# Pairing strands with a DUF6941 family protein

The edge of a β-strand offers backbone hydrogen bonds to almost any other strand, but water can supply those bonds too. A binder must therefore match the backbone while also fitting the side chains beside it. That is the problem at this site on a DUF6941 family protein from Amycolatopsis, where strands and loops mix hydrophobic, polar and charged groups.

Target sequence: MRINVLLGDSAQVDSGGKAHILGLGWTRTGSPTAPMAVVVLLSLEEEEEAGKSHHVVVQLLDHKGGVVDLSASGFRRLEFDATIEPKAGMRVELPAVAPIVIQLGSLPLKTGEAYTWSVAVDGESNPDWSVNFTTNARANDATVNTI

Starting minibinder, 79 residues: MEFVFDLPNGKKRRLKITKKFPGVAIQINVNDDGEIELLVFNKDGESVILRARPDDEEAIVKYSDGKEVSYEEFLELAR

In silico complex, binder last:
Amino acid sequence: MRINVLLGDSAQVDSGGKAHILGLGWTRTGSPTAPMAVVVLLSLEEEEEAGKSHHVVVQLLDHKGGVVDLSASGFRRLEFDATIEPKAGMRVELPAVAPIVIQLGSLPLKTGEAYTWSVAVDGESNPDWSVNFTTNARANDATVNTI
Amino acid sequence: MEFVFDLPNGKKRRLKITKKFPGVAIQINVNDDGEIELLVFNKDGESVILRARPDDEEAIVKYSDGKEVSYEEFLELAR
């Protein structure tokens, strides 16, 4: 299974099952943070992964790898079981991708700190299944890095 | 599929999507007041919204055509 994790200002899934992301590419934000969207792409790469339940965990980590408690914002971590099923009477066509959009409001994070949105699947994690950002002393602003 | 949210009061909110409504794409909105809105699209372009506030006992369920059902009725439609 392949996981991609992206950060934007906002995102919305359309009726065709596609994610539309605005403001992709920021790496710095204020505290409290600006609203943000975490986009997780679950990609099946092998036929045996289809029709099985996969346990997905999404959580925010601090710079020491500790789980940030977001329960005041409605969750400490998000867990769910996902199954990507083939069409009736057919084999699954690979690659198969399921987008998951998590739209959040302002988060009361510490200033001057590094954070990581991390995804685990079936108890496995990977450094590539994550996205990083930092908070600065300037509250409420997301800053786009210039090239 | 089942979504688990830790609430501020230490309780867990569980929102289940039945097999009759298999998701191909998922939208989760977490509002500033702790309201959770779970939107799931199926492969036919139909959608369902589950909404729950932290103190609600059950989620409210609304289909894309505007039909509302109780959470219990929604789970039974999957049988």

At the start, the binder's first strand runs along the target from Phe75 to Asp81, and its third strand pairs with target Pro99, Val101 and Gln103. All structures and effects on binding described here come from computation, with nothing tested in the laboratory.

## 1. Positions 6 and 23

Problem: Binder Asp6, in the first strand, forms a backbone hydrogen bond with target Phe75 and a salt bridge with Arg76. Binder Gly23, in a loop, has no lasting contact. What follows from changing aspartate 6 to glutamate and glycine 23 to alanine?

Solution: The variant ranks better, and both substitutions carry forward. Glu6 loses the salt bridge but makes backbone bonds to target Arg76 and Arg77, while Ala23 makes them to Thr83 and Glu85. Extended backbone pairing may be the benefit, though neither substitution can be credited alone.

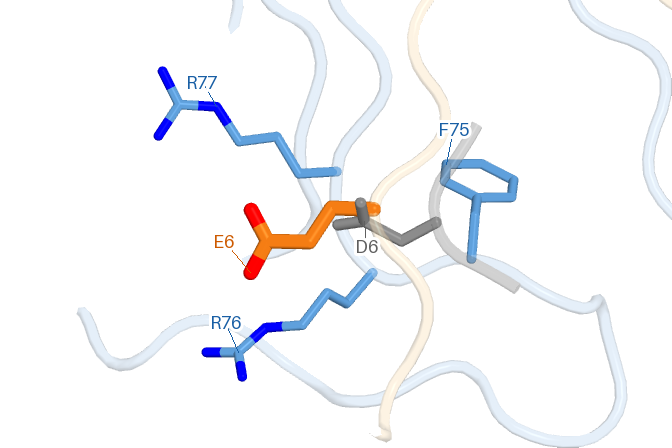
Aspartate 6 to glutamate, with the old side chain in gray, the new one in orange, and target Phe75, Arg76 and Arg77 in blue. Here and below, any dashes link polar atoms that lie close in one sampled model; some don't hold up in repeat predictions, and the text doesn't count them.

## 2. Positions 7 and 28

Problem: Binder Leu7 rests against target Gly74. Binder Ile28, in the third strand, touches Ile102 and pairs with the backbone of Val101 and Gln103. How do leucine 7 to glutamine and isoleucine 28 to tyrosine fare?

Solution: Together they rank worse than the best design so far. Gln7 lets go of the target. Tyr28 keeps its bonds and reaches target Phe75 and Leu78, but binder Phe5 loses Leu78. Either the polar glutamine or crowding by the ring could be responsible.

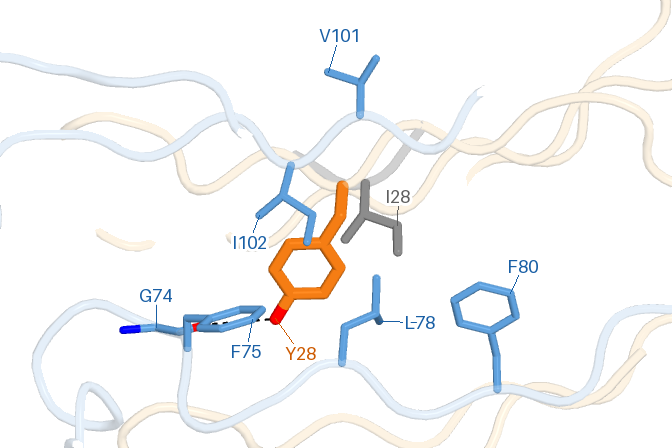
Isoleucine 28 to tyrosine, among target Phe75, Leu78, Phe80 and Ile102.

## 3. Position 7

Problem: Binder Leu7 ends the first strand, against target Gly74. What does leucine 7 to tyrosine do?

Solution: It ranks higher, and Tyr7 joins the best design so far. The ring also lies on Gly74, so the contacts explain little. Glycine leaves the backbone exposed, and a flat ring may cover that surface better than leucine does.

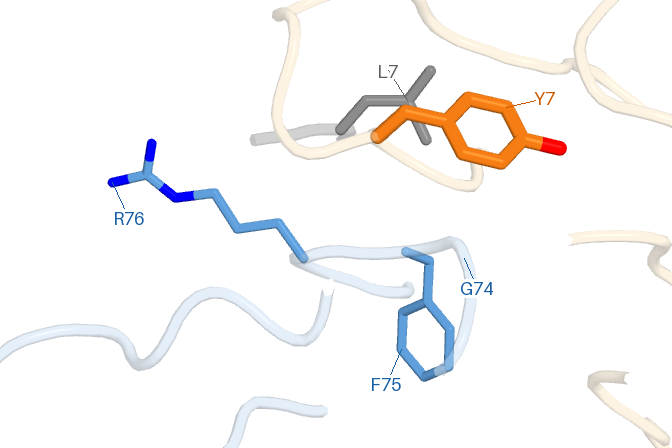
Leucine 7 to tyrosine, beside target Gly74, Phe75 and Arg76.

## 4. Positions 5 and 32

Problem: Binder Phe5 contacts target Leu78, and binder Asp32, in a loop, grazes Ala72, Gly105 and Ser106. What is the effect of phenylalanine 5 to leucine with aspartate 32 to threonine?

Solution: This pair ranks far worse. Leu5 touches target Phe75 as well as Leu78, while Thr32 only brushes Ala72. The contacts do not account for so large a drop, although leucine may fill the hydrophobic space less completely than a ring.

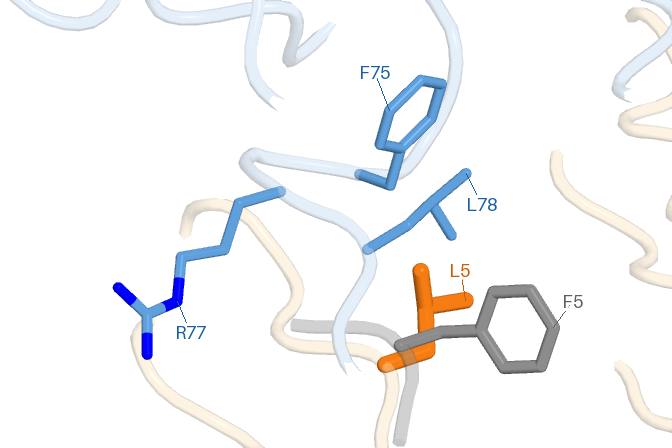
Phenylalanine 5 to leucine, near target Phe75, Arg77 and Leu78.

## 5. Positions 4 and 26

Problem: Binder Val4 meets target Glu79 through both backbone and side chain. Binder Ile26 sits against Ile100 and pairs with Pro99 and Val101. Where do valine 4 to alanine and isoleucine 26 to leucine leave the design?

Solution: It ranks lower. Ala4 retains only the backbone bond to Glu79, while Leu26 keeps its partners and adds target Phe80. Both substitutions remove a β-branched side chain, a shape that favors strands, so the pairing may be less well supported.

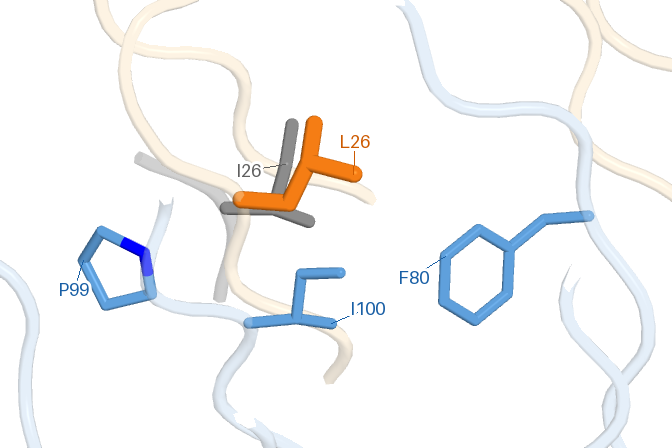
Isoleucine 26 to leucine, with target Phe80, Pro99 and Ile100.

## 6. Position 26

Problem: Binder Ile26 lies on target Ile100, between its backbone bonds to Pro99 and Val101. What happens with isoleucine 26 to methionine?

Solution: The variant ranks far lower. Met26 still touches Ile100, but the bond to Pro99 disappears, and binder Gln27 loses its side-chain contact with target Val13. As the leucine variant also suggests, this position seems to need isoleucine's branched shape as well as its hydrophobicity.

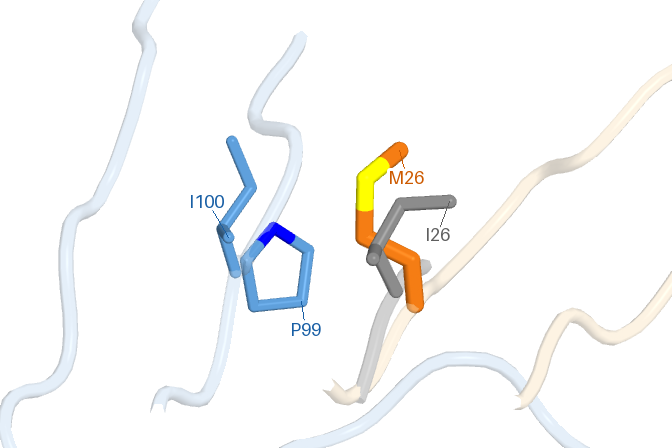
Isoleucine 26 to methionine, next to target Pro99 and Ile100.

## 7. Position 3

Problem: Binder Phe3, in the first strand, leans on target Phe80. How does phenylalanine 3 to leucine compare?

Solution: Leucine ranks worse, even though it touches both Leu78 and Phe80 of the target. The likely cost is the loss of a broad aromatic face against another ring.

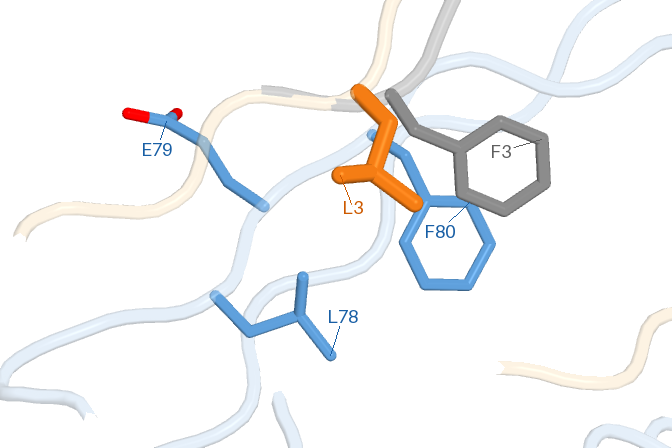
Phenylalanine 3 to leucine, alongside target Leu78, Glu79 and Phe80.

## 8. Position 24

Problem: Binder Val24, in the third strand, only skims target Gly17, Ala98 and Pro99. What comes of valine 24 to methionine?

Solution: The ranking is essentially unchanged, and Val24 stays. Met24 reaches target Gly16, but binder Ala25 loses Val13. A contact at this fringe of the interface appears to add little overall.

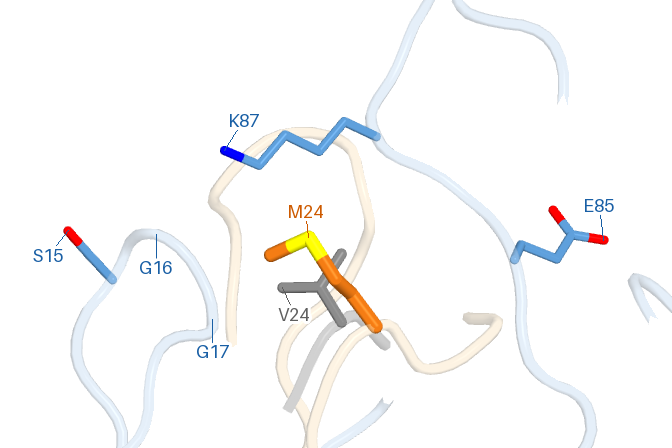
Valine 24 to methionine, near target Ser15, Gly16, Gly17, Glu85 and Lys87.

## 9. Positions 3 and 28

Problem: Binder Phe3 contacts target Phe80, while binder Ile28 contacts Leu78 and Ile102 and pairs with Val101 and Gln103. What do phenylalanine 3 to histidine and isoleucine 28 to glycine produce?

Solution: The result ranks far worse, and the binder cannot be placed reliably enough to describe new contacts. Histidine is more polar than phenylalanine, and glycine removes a side chain while loosening the strand. Together they probably undermine the hydrophobic center of the interface.

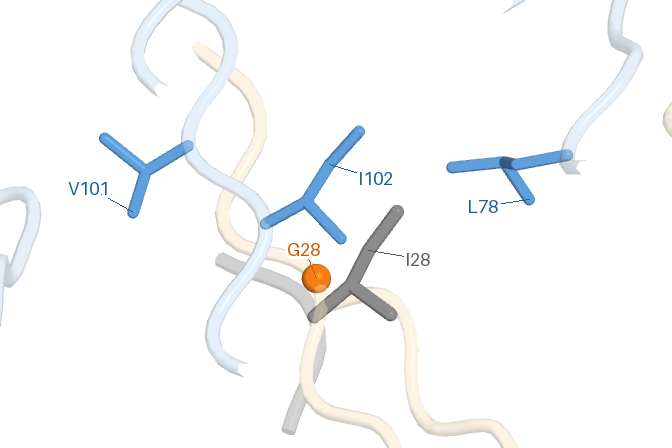
Isoleucine 28 to glycine, with target Leu78, Val101 and Ile102.

## 10. Position 2

Problem: Binder Glu2 makes a backbone hydrogen bond with target Asp81. What is the result of glutamate 2 to leucine?

Solution: The two designs rank about level, so Glu2 remains. Leu2 loses the bond and makes only glancing contact with target Glu79, Phe80 and Asp81. Pairing at this end of the strand seems to contribute little.

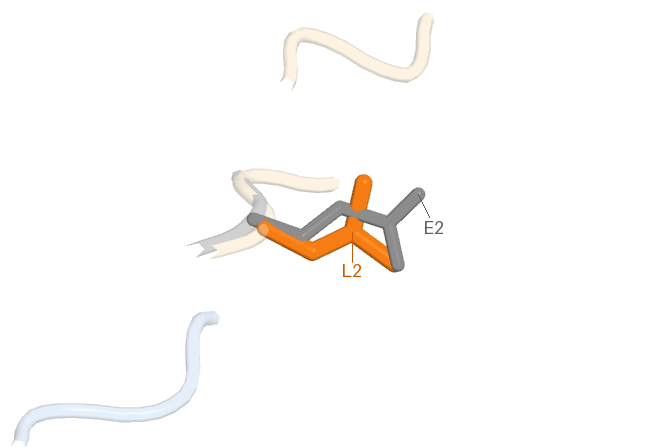
Glutamate 2 to leucine, with no target residue near enough to be drawn.

## 11. Position 6

Problem: Binder Glu6 lies against target Arg76 and pairs with the backbone of Arg76 and Arg77. What does the charge reversal of glutamate 6 to arginine bring?

Solution: It ranks lower. Arg6 forms a salt bridge with target Glu79, but it loses the backbone bonds and puts a positive charge near Arg77. Those costs apparently outweigh the new ion pair.

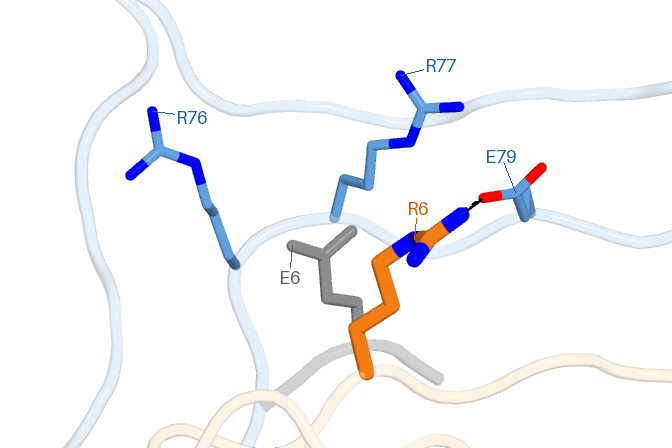
Glutamate 6 to arginine, among target Arg76, Arg77 and Glu79.

## 12. Position 1

Problem: Binder Met1, at the chain's start, brushes target Asp81. How does methionine 1 to glutamine fare?

Solution: Glutamine ranks worse. It settles against target Asp81 and Ala82 and hydrogen-bonds to the backbone of Thr83, so the contacts leave the decline unexplained.

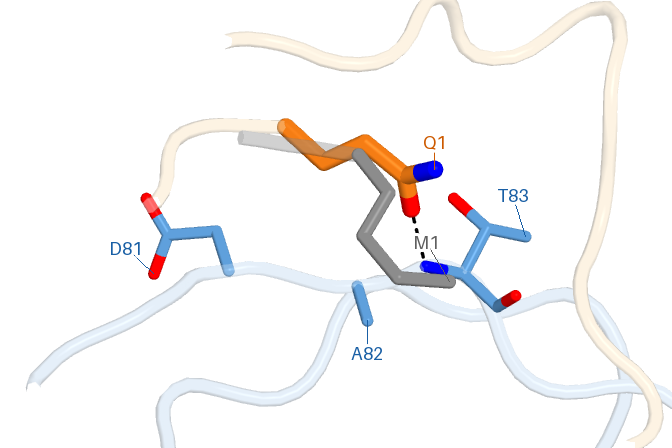
Methionine 1 to glutamine, by target Asp81, Ala82 and Thr83.

## 13. Position 27

Problem: Binder Gln27, in the third strand, hydrogen-bonds to the backbone of target Ala11 and Val13 and touches Gln12, Val13 and Val101. What follows from glutamine 27 to phenylalanine?

Solution: The design ranks lower. Phe27 contacts target Gln12, Val101 and Gln103, but its ring cannot replace the amide's hydrogen bonds. Binder Ile26 also loses its bond to Pro99. The glutamine probably helps to position the whole strand.

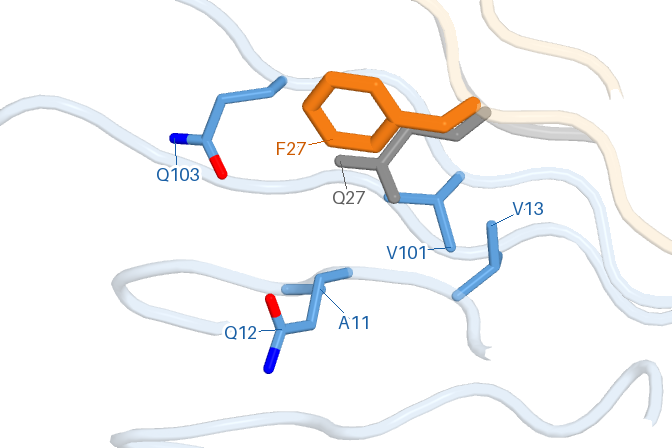
Glutamine 27 to phenylalanine, with target Ala11, Gln12, Val13, Val101 and Gln103.

## 14. Positions 7 and 29

Problem: Binder Tyr7 covers target Gly74, and binder Asn29, in the third strand, lightly touches Gln103. What do tyrosine 7 to arginine and asparagine 29 to histidine do together?

Solution: They rank worse. His29 makes firmer contact with Gln103, but Arg7 only grazes target Gly74 and Arg76. Losing the ring and adding positive charge near Arg76 are plausible causes, though histidine may contribute.

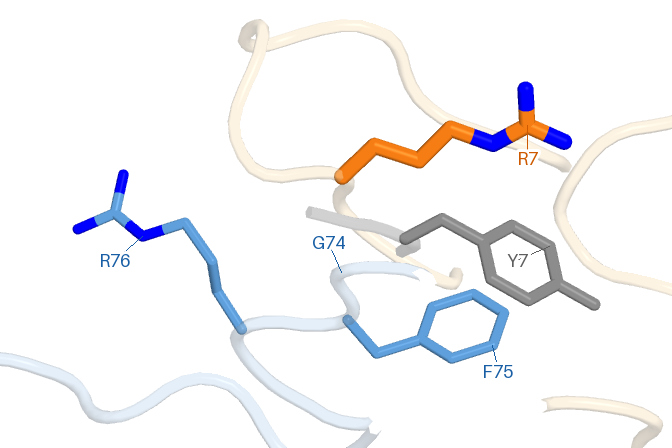
Tyrosine 7 to arginine, near target Gly74, Phe75 and Arg76.

## 15. Positions 30 and 41

Problem: Binder Val30 touches target Ser73, Phe75 and Leu104 and pairs with Gln103. Binder Phe41, in the fourth strand, rests on Val13 and Asp14. What is the outcome of valine 30 to alanine with phenylalanine 41 to tyrosine?

Solution: The variant ranks better and becomes the best design so far. Ala30 keeps only Phe75 and the Gln103 bond, Tyr41 adds target Ser15, and binder Phe5 gains Phe75. Alanine may leave more room around Phe75, or tyrosine's hydroxyl may suit the polar Asp14 and Ser15. The two effects cannot be separated.

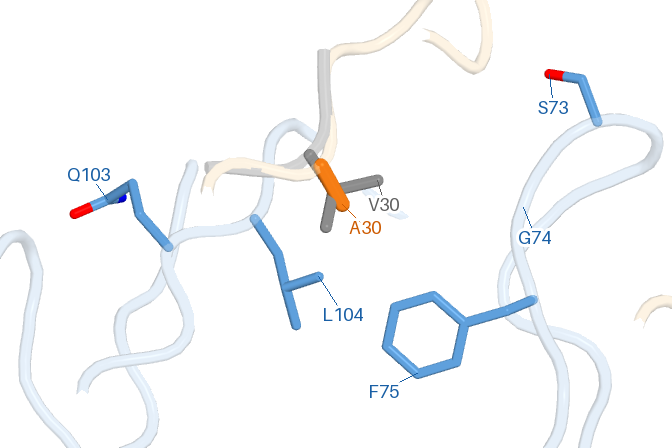
Valine 30 to alanine, among target Ser73, Gly74, Phe75, Gln103 and Leu104.

## 16. Positions 4 and 32

Problem: Binder Val4 pairs with and touches target Glu79, and binder Asp32 now hydrogen-bonds to the backbone of Ser106. How do valine 4 to isoleucine and aspartate 32 to asparagine compare?

Solution: These conservative substitutions rank lower. Both positions keep their interactions, and Asn32 adds contact with target Gly105. Nothing in the contacts shows whether the extra bulk or the lost charge is to blame.

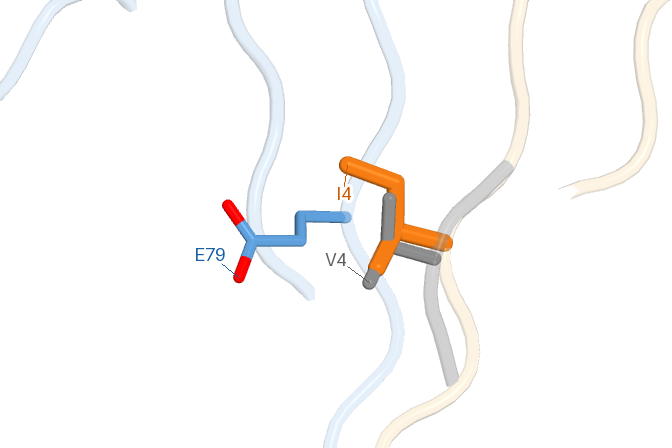
Valine 4 to isoleucine, beside target Glu79.

## 17. Position 24

Problem: Binder Val24 still makes only faint contact with target Gly17, Ala98 and Pro99. What does valine 24 to asparagine do?

Solution: It ranks about the same, and valine is retained. Asn24 just brushes target Gly16, Gly17 and Pro99. With methionine also neutral, this position appears to tolerate quite different chemistry.

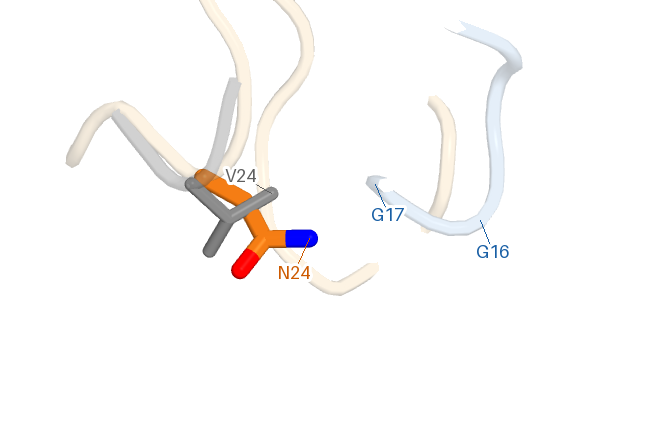
Valine 24 to asparagine, near target Gly16 and Gly17.

## 18. Positions 4 and 7

Problem: Binder Val4 meets target Glu79, and binder Tyr7 now spans Ser73, Gly74 and Phe75. What results from valine 4 to isoleucine with tyrosine 7 to leucine?

Solution: The pair ranks worse. Ile4 keeps valine's contacts, while Leu7 reaches Gly74 and Phe75 but misses Ser73. This fits the earlier preference for tyrosine, although Ile4 appears in both of these lower-ranking pairs at position 4 and may share the cost.

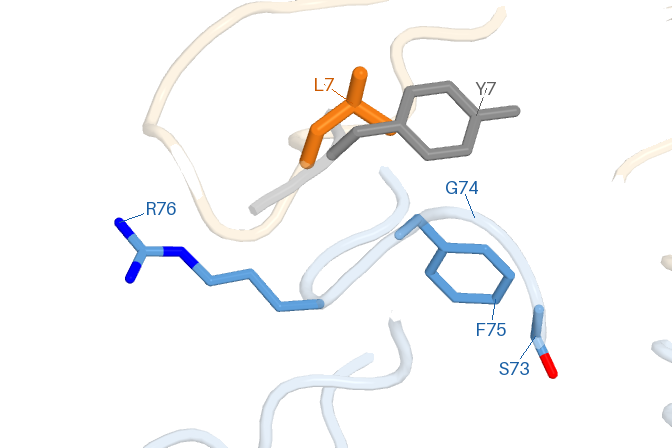
Tyrosine 7 to leucine, with target Ser73, Gly74, Phe75 and Arg76.

## What this target wants

The best design overall is variant 15, which carries Glu6, Tyr7, Ala23, Ala30 and Tyr41. It ranks far better than the start, and its interface is predicted with confidence.

Final sequence: MEFVFEYPNGKKRRLKITKKFPAVAIQINANDDGEIELLVYNKDGESVILRARPDDEEAIVKYSDGKEVSYEEFLELAR

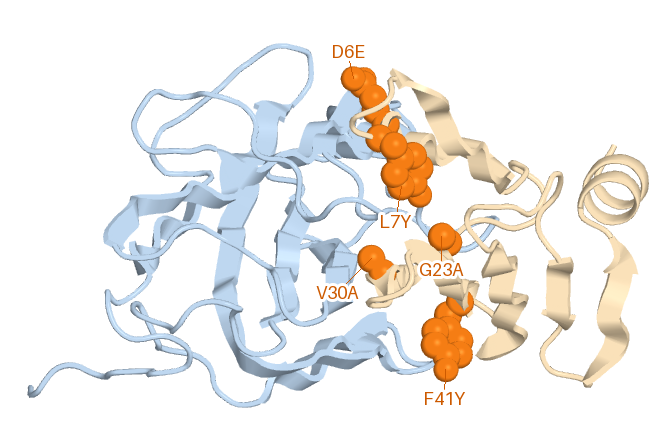
The final complex, with the target in pale blue, the binder in pale orange and the side chains that differ from the start as orange spheres.

The predictions favor a binder that pairs with two target strands, its first strand along Arg76 to Glu79 and its third along Pro99 to Gln103. Between them, binder Phe3 and Phe5 set aromatic rings against target Phe75, Leu78 and Phe80, while β-branched Ile26 and Ile28 meet Ile100, Leu78 and Ile102. The support is most direct for Phe3 and Ile26, which are each changed alone.

Around that center, the predictions favor tyrosine at binder position 7 over the target's Gly74 loop, and a glutamine at 27 that bonds to the backbone of target Ala11 and Val13. Glutamate at 6, alanine at 23 and 30, and tyrosine at 41 belong to improved designs, but only as members of pairs. Met1, Val4 and Asp32 are best left alone on this evidence, while positions 2 and 24 tolerate the changes tried.

The predictions argue against shrinking the central rings, replacing the central isoleucines, putting arginine beside target Arg76 and Arg77, or trading Gln27's hydrogen bonds for hydrophobic bulk. Added contacts alone are a poor guide, since several variants gain them and still rank lower.